# Substitutions in a minibinder against a Caldisphaera DUF4911 protein

The site on this DUF4911 domain-containing protein from Caldisphaera mixes aromatic and aliphatic strand residues with charged groups and a partly acidic loop. A binder has to cover the greasy surface without leaving polar atoms buried and unpaired. Nothing here has been made or assayed, so all structures and binding effects are predictions.

Target sequence: MQHKKLYRIYFTEFNDENFENIVKILKDKYNSQVNVIKSNVIDEFRAIELYLDSDSYLGEIKNLITSLTSSQYVRVDFIDTTR

Starting 74-residue minibinder: SVLEMVRRFAEKYNLSEEEVAELFYFIAMAANVSVDELLSGGASEEEVRDAARFTIDNYASILERREREREAAQ

Predicted starting complex, target first:
């Protein structure tokens, strides 16, 4: 673990194709592992995990996701892995 | 309390046990705690409340859109 920081990204996205495009954009932009946490009940509530090399990406990721989804409900957290 | 927030939401939208369990799971994840910590009150009340509000608002938005689509199909 070379000081990787876990980000969790939550947003509402109604269109499956747009969601897959967002995942692809994240993979391409950050060249990093992207994990999808799928809801079994309310799948329009999307959750993604992303590992990056610093804690400075919160605003950038939030702005990116907000620009790509039709919903105003976007949350991006940096997760302290020591919890 | 987050338990009361979820209870009121579940009653309003007639959520199943499965939907309630998933709601707690995503609240716990957004608050960076386990579901056990969430239910026991061991997590920071402020962070848990913020995570719950966000998650519930998203669920409400989705459920309300589903209802509008169902009515439009009549």
């Amino acid at each position: 673990m070379q000081h990787k920081k876990l980000y969790r990204i939550y947003f509402t996205e109604f269109n499956d194709e747009n969601f897959e495009n967002i995942v692809k954009i994240l993979k391409d932009k950050y060249n990093s592992q992207v994990n999808v946490i799928k809801s079994n009940v309310i799948d329009e509530f999307r959750a993604i995990e992303l590992y990056l090399d610093s804690d400075s990406y919160l605003g950038e990721i939030k702005n990116l996701i907000t620009s790509l989804t039709s919903s105003q409900y976007v949350r991006v957290d940096f997760i302290d892995t020591t919890r | 309390s987050v338990l009361e927030m979820v209870r009121r939401f579940a009653e309003k939208y007639n959520l199943s046990e499965e939907e309630v369990a998933e709601l707690f799971y995503f609240i716990a994840m957004a608050a960076n705690v386990s579901v056990d910590e969430l239910l026991s009150g061991g997590a920071s009340e402020e962070e848990v409340r913020d995570a719950a509000r966000f998650t519930i608002d998203n669920y409400a938005s989705i459920l309300e859109r589903r209802e509008r689509e169902r009515e439009a199909a009549q």

Every substitution is in the binder, which meets the target mainly through helices 2 and 4. Each round modifies the incumbent, the best design so far, and is compared with it.

1. Q: What does Glu19Arg do in helix 2? A: It comes out far behind in the prediction. Glu19 rests against the target's Val41, whereas the arginine variant has no reliable binding pose. Reversing the charge may disturb this edge of the interface, but that modest contact does not explain so large a loss.

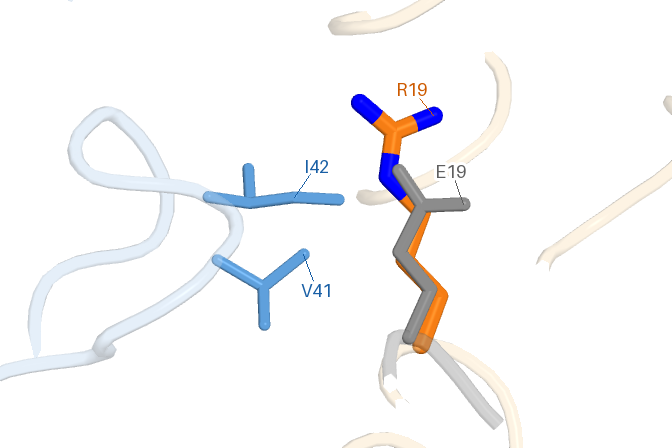
Glu19Arg near the target's Val41 and Ile42, with the old side chain gray, the new one orange and target residues blue. Here and below, any dashes link polar atoms that lie close in one sampled model; only those that persist from model to model count as bonds in the text.

2. Q: How does Ala31Gly/Val33Pro fare? A: It underperforms badly in silico, with no dependable pose. Neither original residue touches the target consistently, so the cause may lie in the binder's backbone: glycine can loosen the end of helix 2, and proline restricts the following loop.

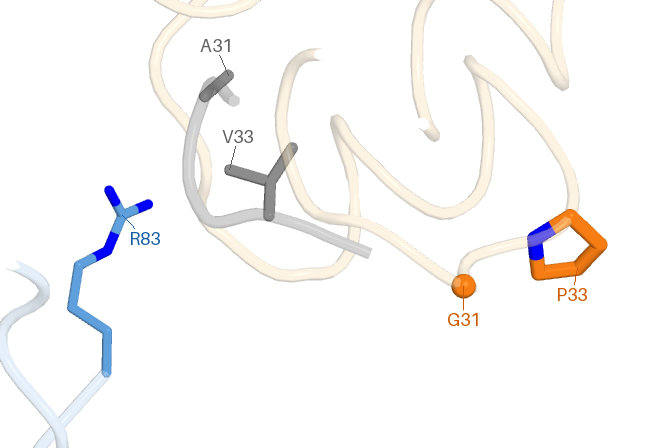
Ala31Gly/Val33Pro laid onto the earlier design's pose, with the target's Arg83.

3. Q: What follows from Phe54Tyr in helix 4? A: The variant is a poorer predicted binder, and its placement is uncertain. Phe54 nestles among the target's Tyr10, Phe45, Tyr73, Val74 and Arg75. Tyrosine adds only a hydroxyl, which plausibly finds too little room or no hydrogen-bond partner there.

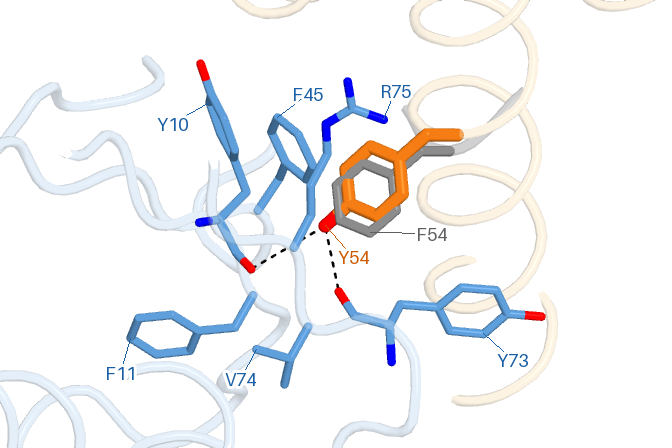
Phe54Tyr among the target's Tyr10, Phe45, Tyr73, Val74 and Arg75.

4. Q: What about Glu18Tyr/Arg66Ala? A: The pair is computed to be strongly unfavorable, and no convincing complex emerges. Glu18 in helix 2 touches the target's Val41, while Arg66 in helix 4 forms a salt bridge with the target's Glu44. Alanine cannot supply that charge, though the bulky tyrosine may share responsibility.

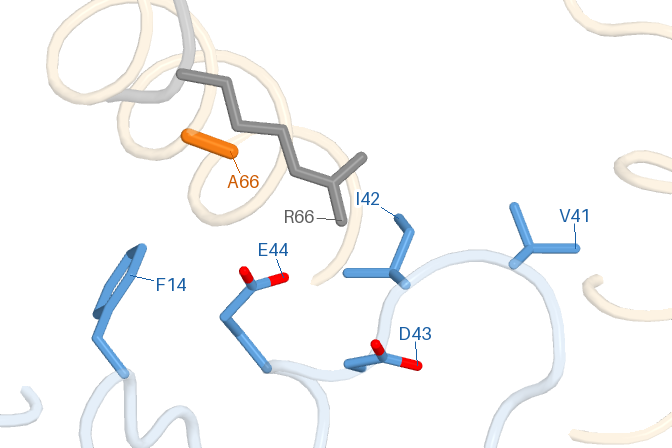
Arg66Ala beside the target's Val41, Asp43 and Glu44.

5. Q: How does Glu18Leu/Asp57His compare? A: It comes out about level in the prediction, so the incumbent stays. Leu18 keeps the contact with the target's Val41. In helix 4, His57 still lies against the target's Tyr73 and adds a hydrogen bond to it, but the binder's Asn58 loses touch with that ring. These changes may offset each other.

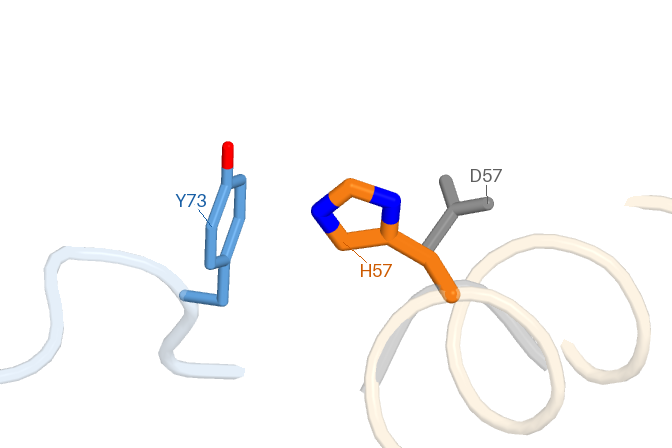
Asp57His beside the target's Tyr73.

6. Q: What happens with Glu22Asp/Tyr25Pro in helix 2? A: This is a much poorer predicted binder, lacking a settled pose. Glu22 hydrogen-bonds to the target's Ser39 and the backbone of Asn40, Val41 and Ile42, and the shorter aspartate may not reach them. Tyr25 only grazes the target's Ile37, but a proline there could kink the helix.

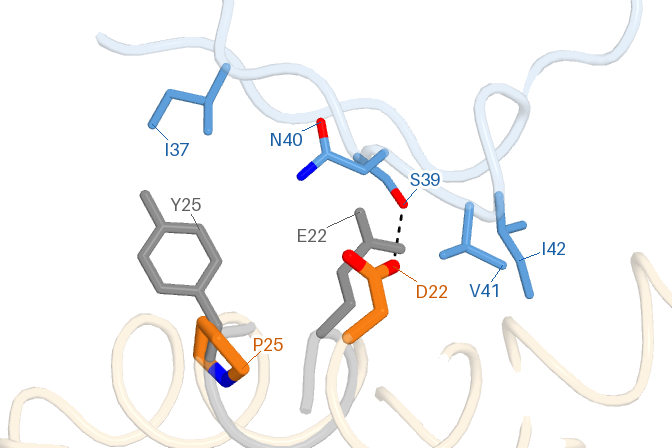
Glu22Asp/Tyr25Pro with the target's Ile37 and Ser39 through Ile42.

7. Q: Where does Asn32Lys/Phe54Leu land? A: It falls far behind in the prediction and cannot be placed with confidence. Asn32, in the loop after helix 2, touches the target's Ile79, and lysine brings extra length and charge. Leucine lacks the flat ring that Phe54 sets among the target's aromatics. Together with round 3, this suggests a shape-specific fit at 54, although the lysine's effect is not separated.

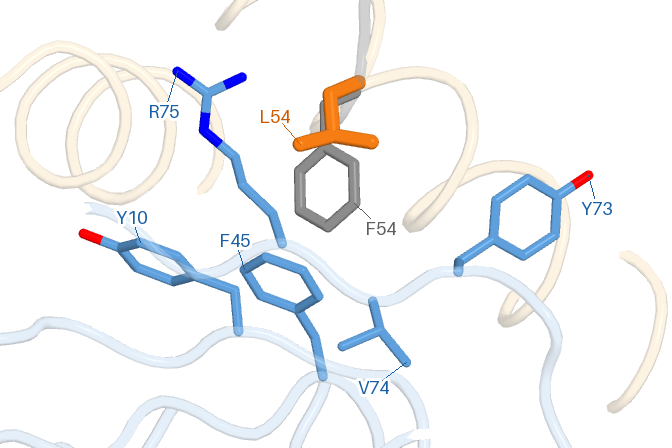
Phe54Leu laid onto the earlier design's pose, with the target's Tyr10, Phe45, Tyr73 and Arg75.

8. Q: What is the effect of Ala30Leu in helix 2? A: It performs about the same in silico and is not kept. Like alanine, leucine meets the target's Tyr10, and it also reaches the target's Arg75, with a backbone hydrogen bond as well. There seems to be room for leucine, but the added contact brings no clear benefit.

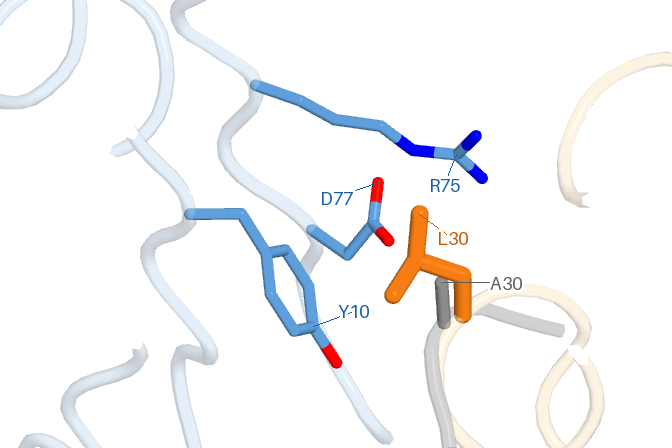
Ala30Leu near the target's Tyr10, Arg75 and Asp77.

9. Q: How does Asp50Tyr/Asn58Gly do in helix 4? A: It underperforms the incumbent in silico. Tyr50 leans on the target's Arg75, which aspartate only brushes. Gly58, however, gives up asparagine's hydrogen bond to the target's Thr12 and most of its contact with Phe45 and Tyr73, while the binder's Phe54 loses the target's Val74. Glycine may leave a gap and weaken the helix, though it is not tried alone.

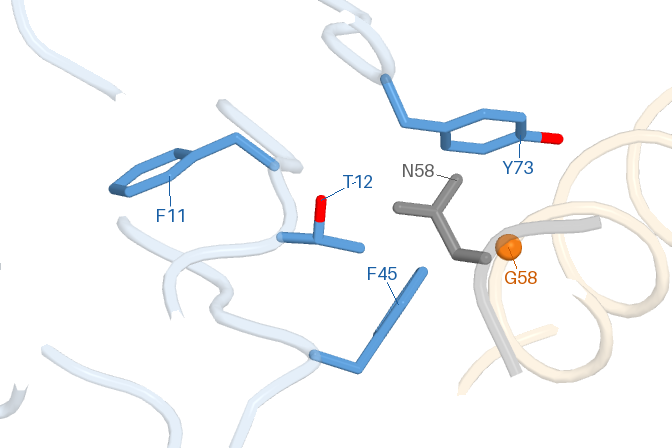
Asn58Gly with the target's Thr12, Phe45 and Tyr73.

10. Q: What does Tyr59Phe do in helix 4? A: It comes out far ahead in the prediction and becomes the incumbent. Both rings lie against the target's Ile42 and Phe45, so removing the hydroxyl probably spares a polar group an unsuitable, greasy setting. The contacts alone do not show why the gain is large. In fact, the binder's Leu63 loses the target's Ile42, and its Glu22 loses a hydrogen bond to the target's Val41 backbone.

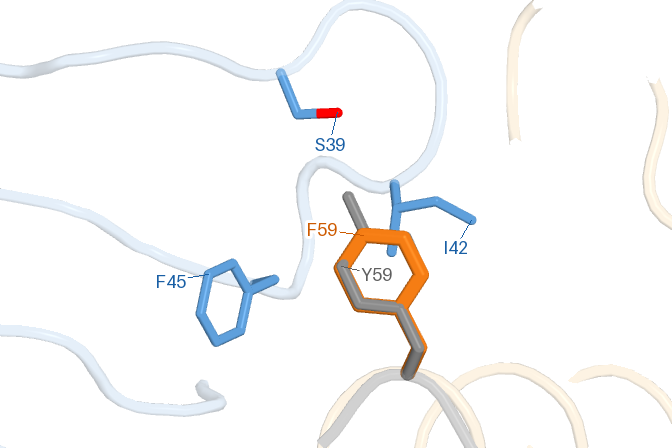
Tyr59Phe beside the target's Ser39, Ile42 and Phe45.

11. Q: And Met29Ile/Asn32Ala? A: The result is a far poorer predicted binder. Met29 in helix 2 spans the target's Arg8, Tyr10 and Ile37, with a backbone hydrogen bond to Tyr10. Ile29 retains only Ile37, while Ala32 preserves the contact with the target's Ile79. Elsewhere, the binder's Phe26 gains the target's Tyr10, but its Phe54 and Ile62 lose the target's Phe45 and Ile42, respectively. Isoleucine's branch close to the backbone may shift the fit, although alanine could contribute.

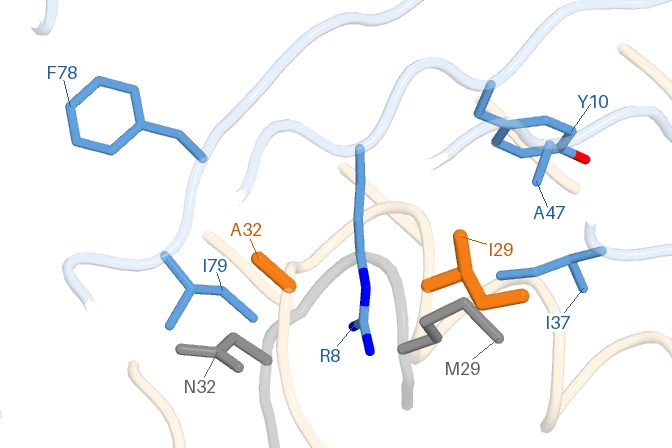
Met29Ile/Asn32Ala with the target's Arg8, Tyr10, Ile37 and Ile79.

12. Q: What comes of Glu22Arg/Phe26Tyr in helix 2? A: The combination is computed to be highly unfavorable, leaving the binding mode unresolved. Arginine cannot accept hydrogen bonds from the target's loop as glutamate can. Tyrosine, meanwhile, brings a hydroxyl to where Phe26 meets the target's Ile37, Ser39, Phe45 and Ala47. Either could account for the loss.

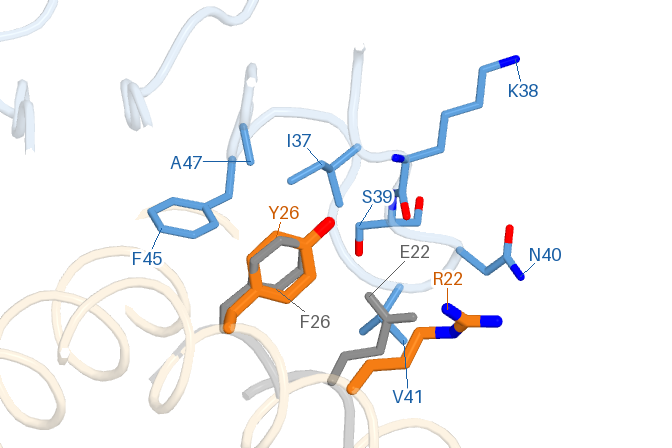
Glu22Arg/Phe26Tyr with the target's Ile37, Ser39, Asn40, Phe45 and Ala47.

13. Q: How does Glu19Ala/Asn58Ala measure up? A: It outperforms the incumbent by a wide margin in silico and replaces it. Ala19 only skims the target's Val41. Ala58 gives up the hydrogen bond to the target's Thr12 but, unlike glycine, stays against Phe45 and Tyr73. The binder's Glu22 gains hydrogen bonds to the target's Val41 and Ile42 backbone, and its Arg66 gains a salt bridge to the target's Asp43. Small, helix-favoring side chains may allow closer seating, though neither can be credited alone.

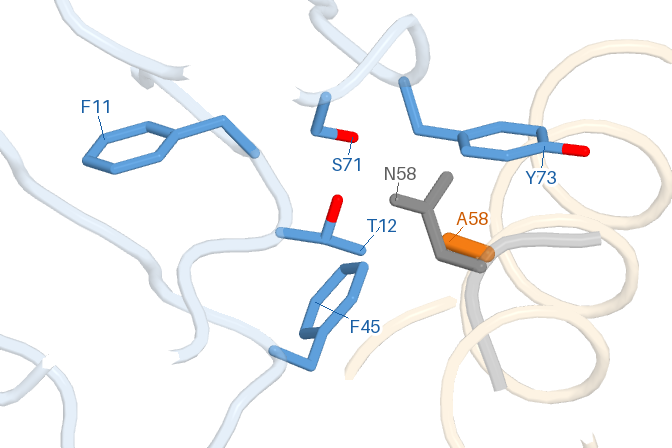
Asn58Ala with the target's Thr12, Phe45 and Tyr73.

14. Q: What is the outcome of Phe26Asp/Ala58Leu? A: It underperforms heavily in silico, with no trustworthy pose. Aspartate puts a charge where Phe26 covers the target's Ile37, Phe45 and Ala47, which is likely costly. Leucine may also overfill the space that Ala58 occupies against the target's Phe45 and Tyr73.

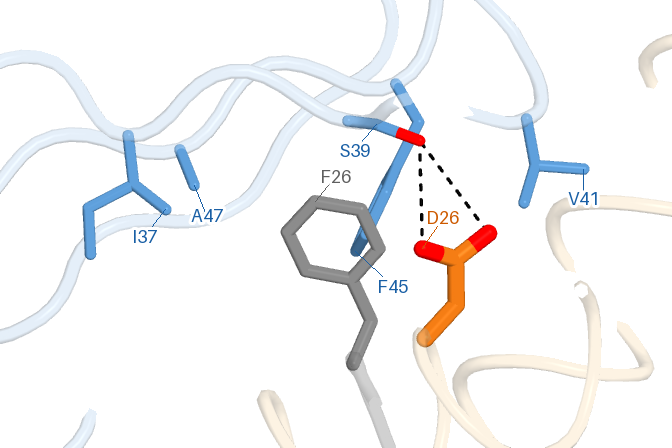
Phe26Asp near the target's Ile37, Ser39, Phe45 and Ala47.

15. Q: How does Met29Leu/Ala51Pro turn out? A: It is a better predicted binder and becomes the incumbent. Unlike isoleucine, Leu29 keeps methionine's contacts with the target's Arg8, Tyr10 and Ile37, including backbone hydrogen bonds to the first two. In helix 4, Pro51 presses against the target's Arg75, which alanine hardly reaches, while the binder's Ala30 loses a backbone hydrogen bond to that arginine. The gain could reflect leucine's lower flexibility, proline's added contact, or both.

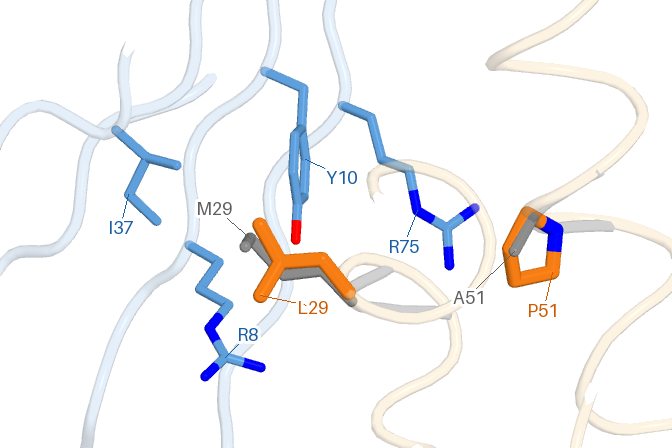
Met29Leu/Ala51Pro with the target's Arg8, Tyr10, Ile37 and Arg75.

16. Q: What does Ala30Tyr/Ile62Arg do? A: It comes out far behind in the prediction, without a credible pose. Ile62 in helix 4 fits among the target's Thr12, Phe14, Ile42, Glu44 and Phe45, a largely nonpolar setting that probably suits arginine poorly despite the nearby acid. Ala30 sits against the target's Tyr10, where leucine is tolerated but a rigid ring might not be.

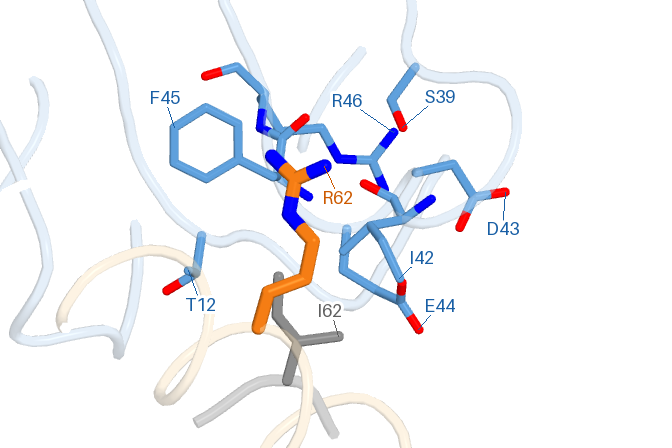
Ile62Arg laid onto the earlier design's pose, with the target's Thr12, Ile42, Glu44 and Phe45.

The best design overall is that of round 15, carrying Glu19Ala/Met29Leu/Ala51Pro/Asn58Ala/Tyr59Phe. It is a far better predicted binder than the start, with a confidently modelled interface.

Final sequence: SVLEMVRRFAEKYNLSEEAVAELFYFIALAANVSVDELLSGGASEEEVRDPARFTIDAFASILERREREREAAQ

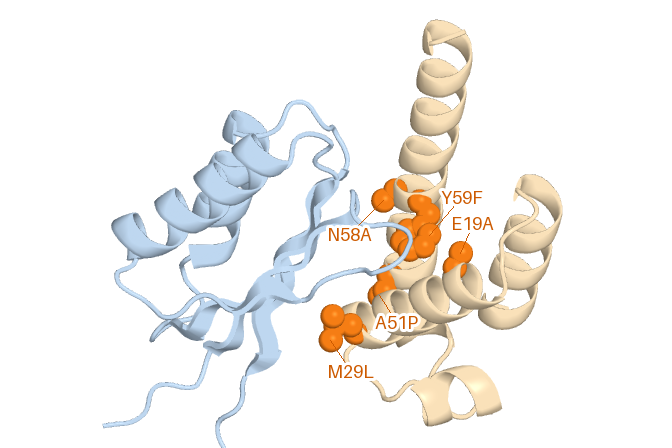
The final complex, with the target pale blue, the binder pale orange and side chains that differ from the start as orange spheres.

For this target, the predictions favor a nonpolar core of binder Phe26, Phe54, Phe59 and Ile62, all touching the target's Phe45. The evidence is cleanest at 54 and 59, where phenylalanine beats tyrosine in single substitutions. Around the core, they favor leucine at 29 against the target's Arg8, Tyr10 and Ile37, proline at 51, and alanine at 19 and 58, though these arrive in pairs. At the target's loop, they favor keeping the binder's Glu22 for hydrogen bonds and its Arg66 for salt bridges to the target's Asp43 and Glu44.

The predictions argue against arginine at 19 and a hydroxyl on either ring at 54 or 59. Less certainly, since the substitutions are paired, they disfavor charge at 26 or 62, isoleucine at 29, glycine or leucine at 58, and glycine or proline in and just after helix 2.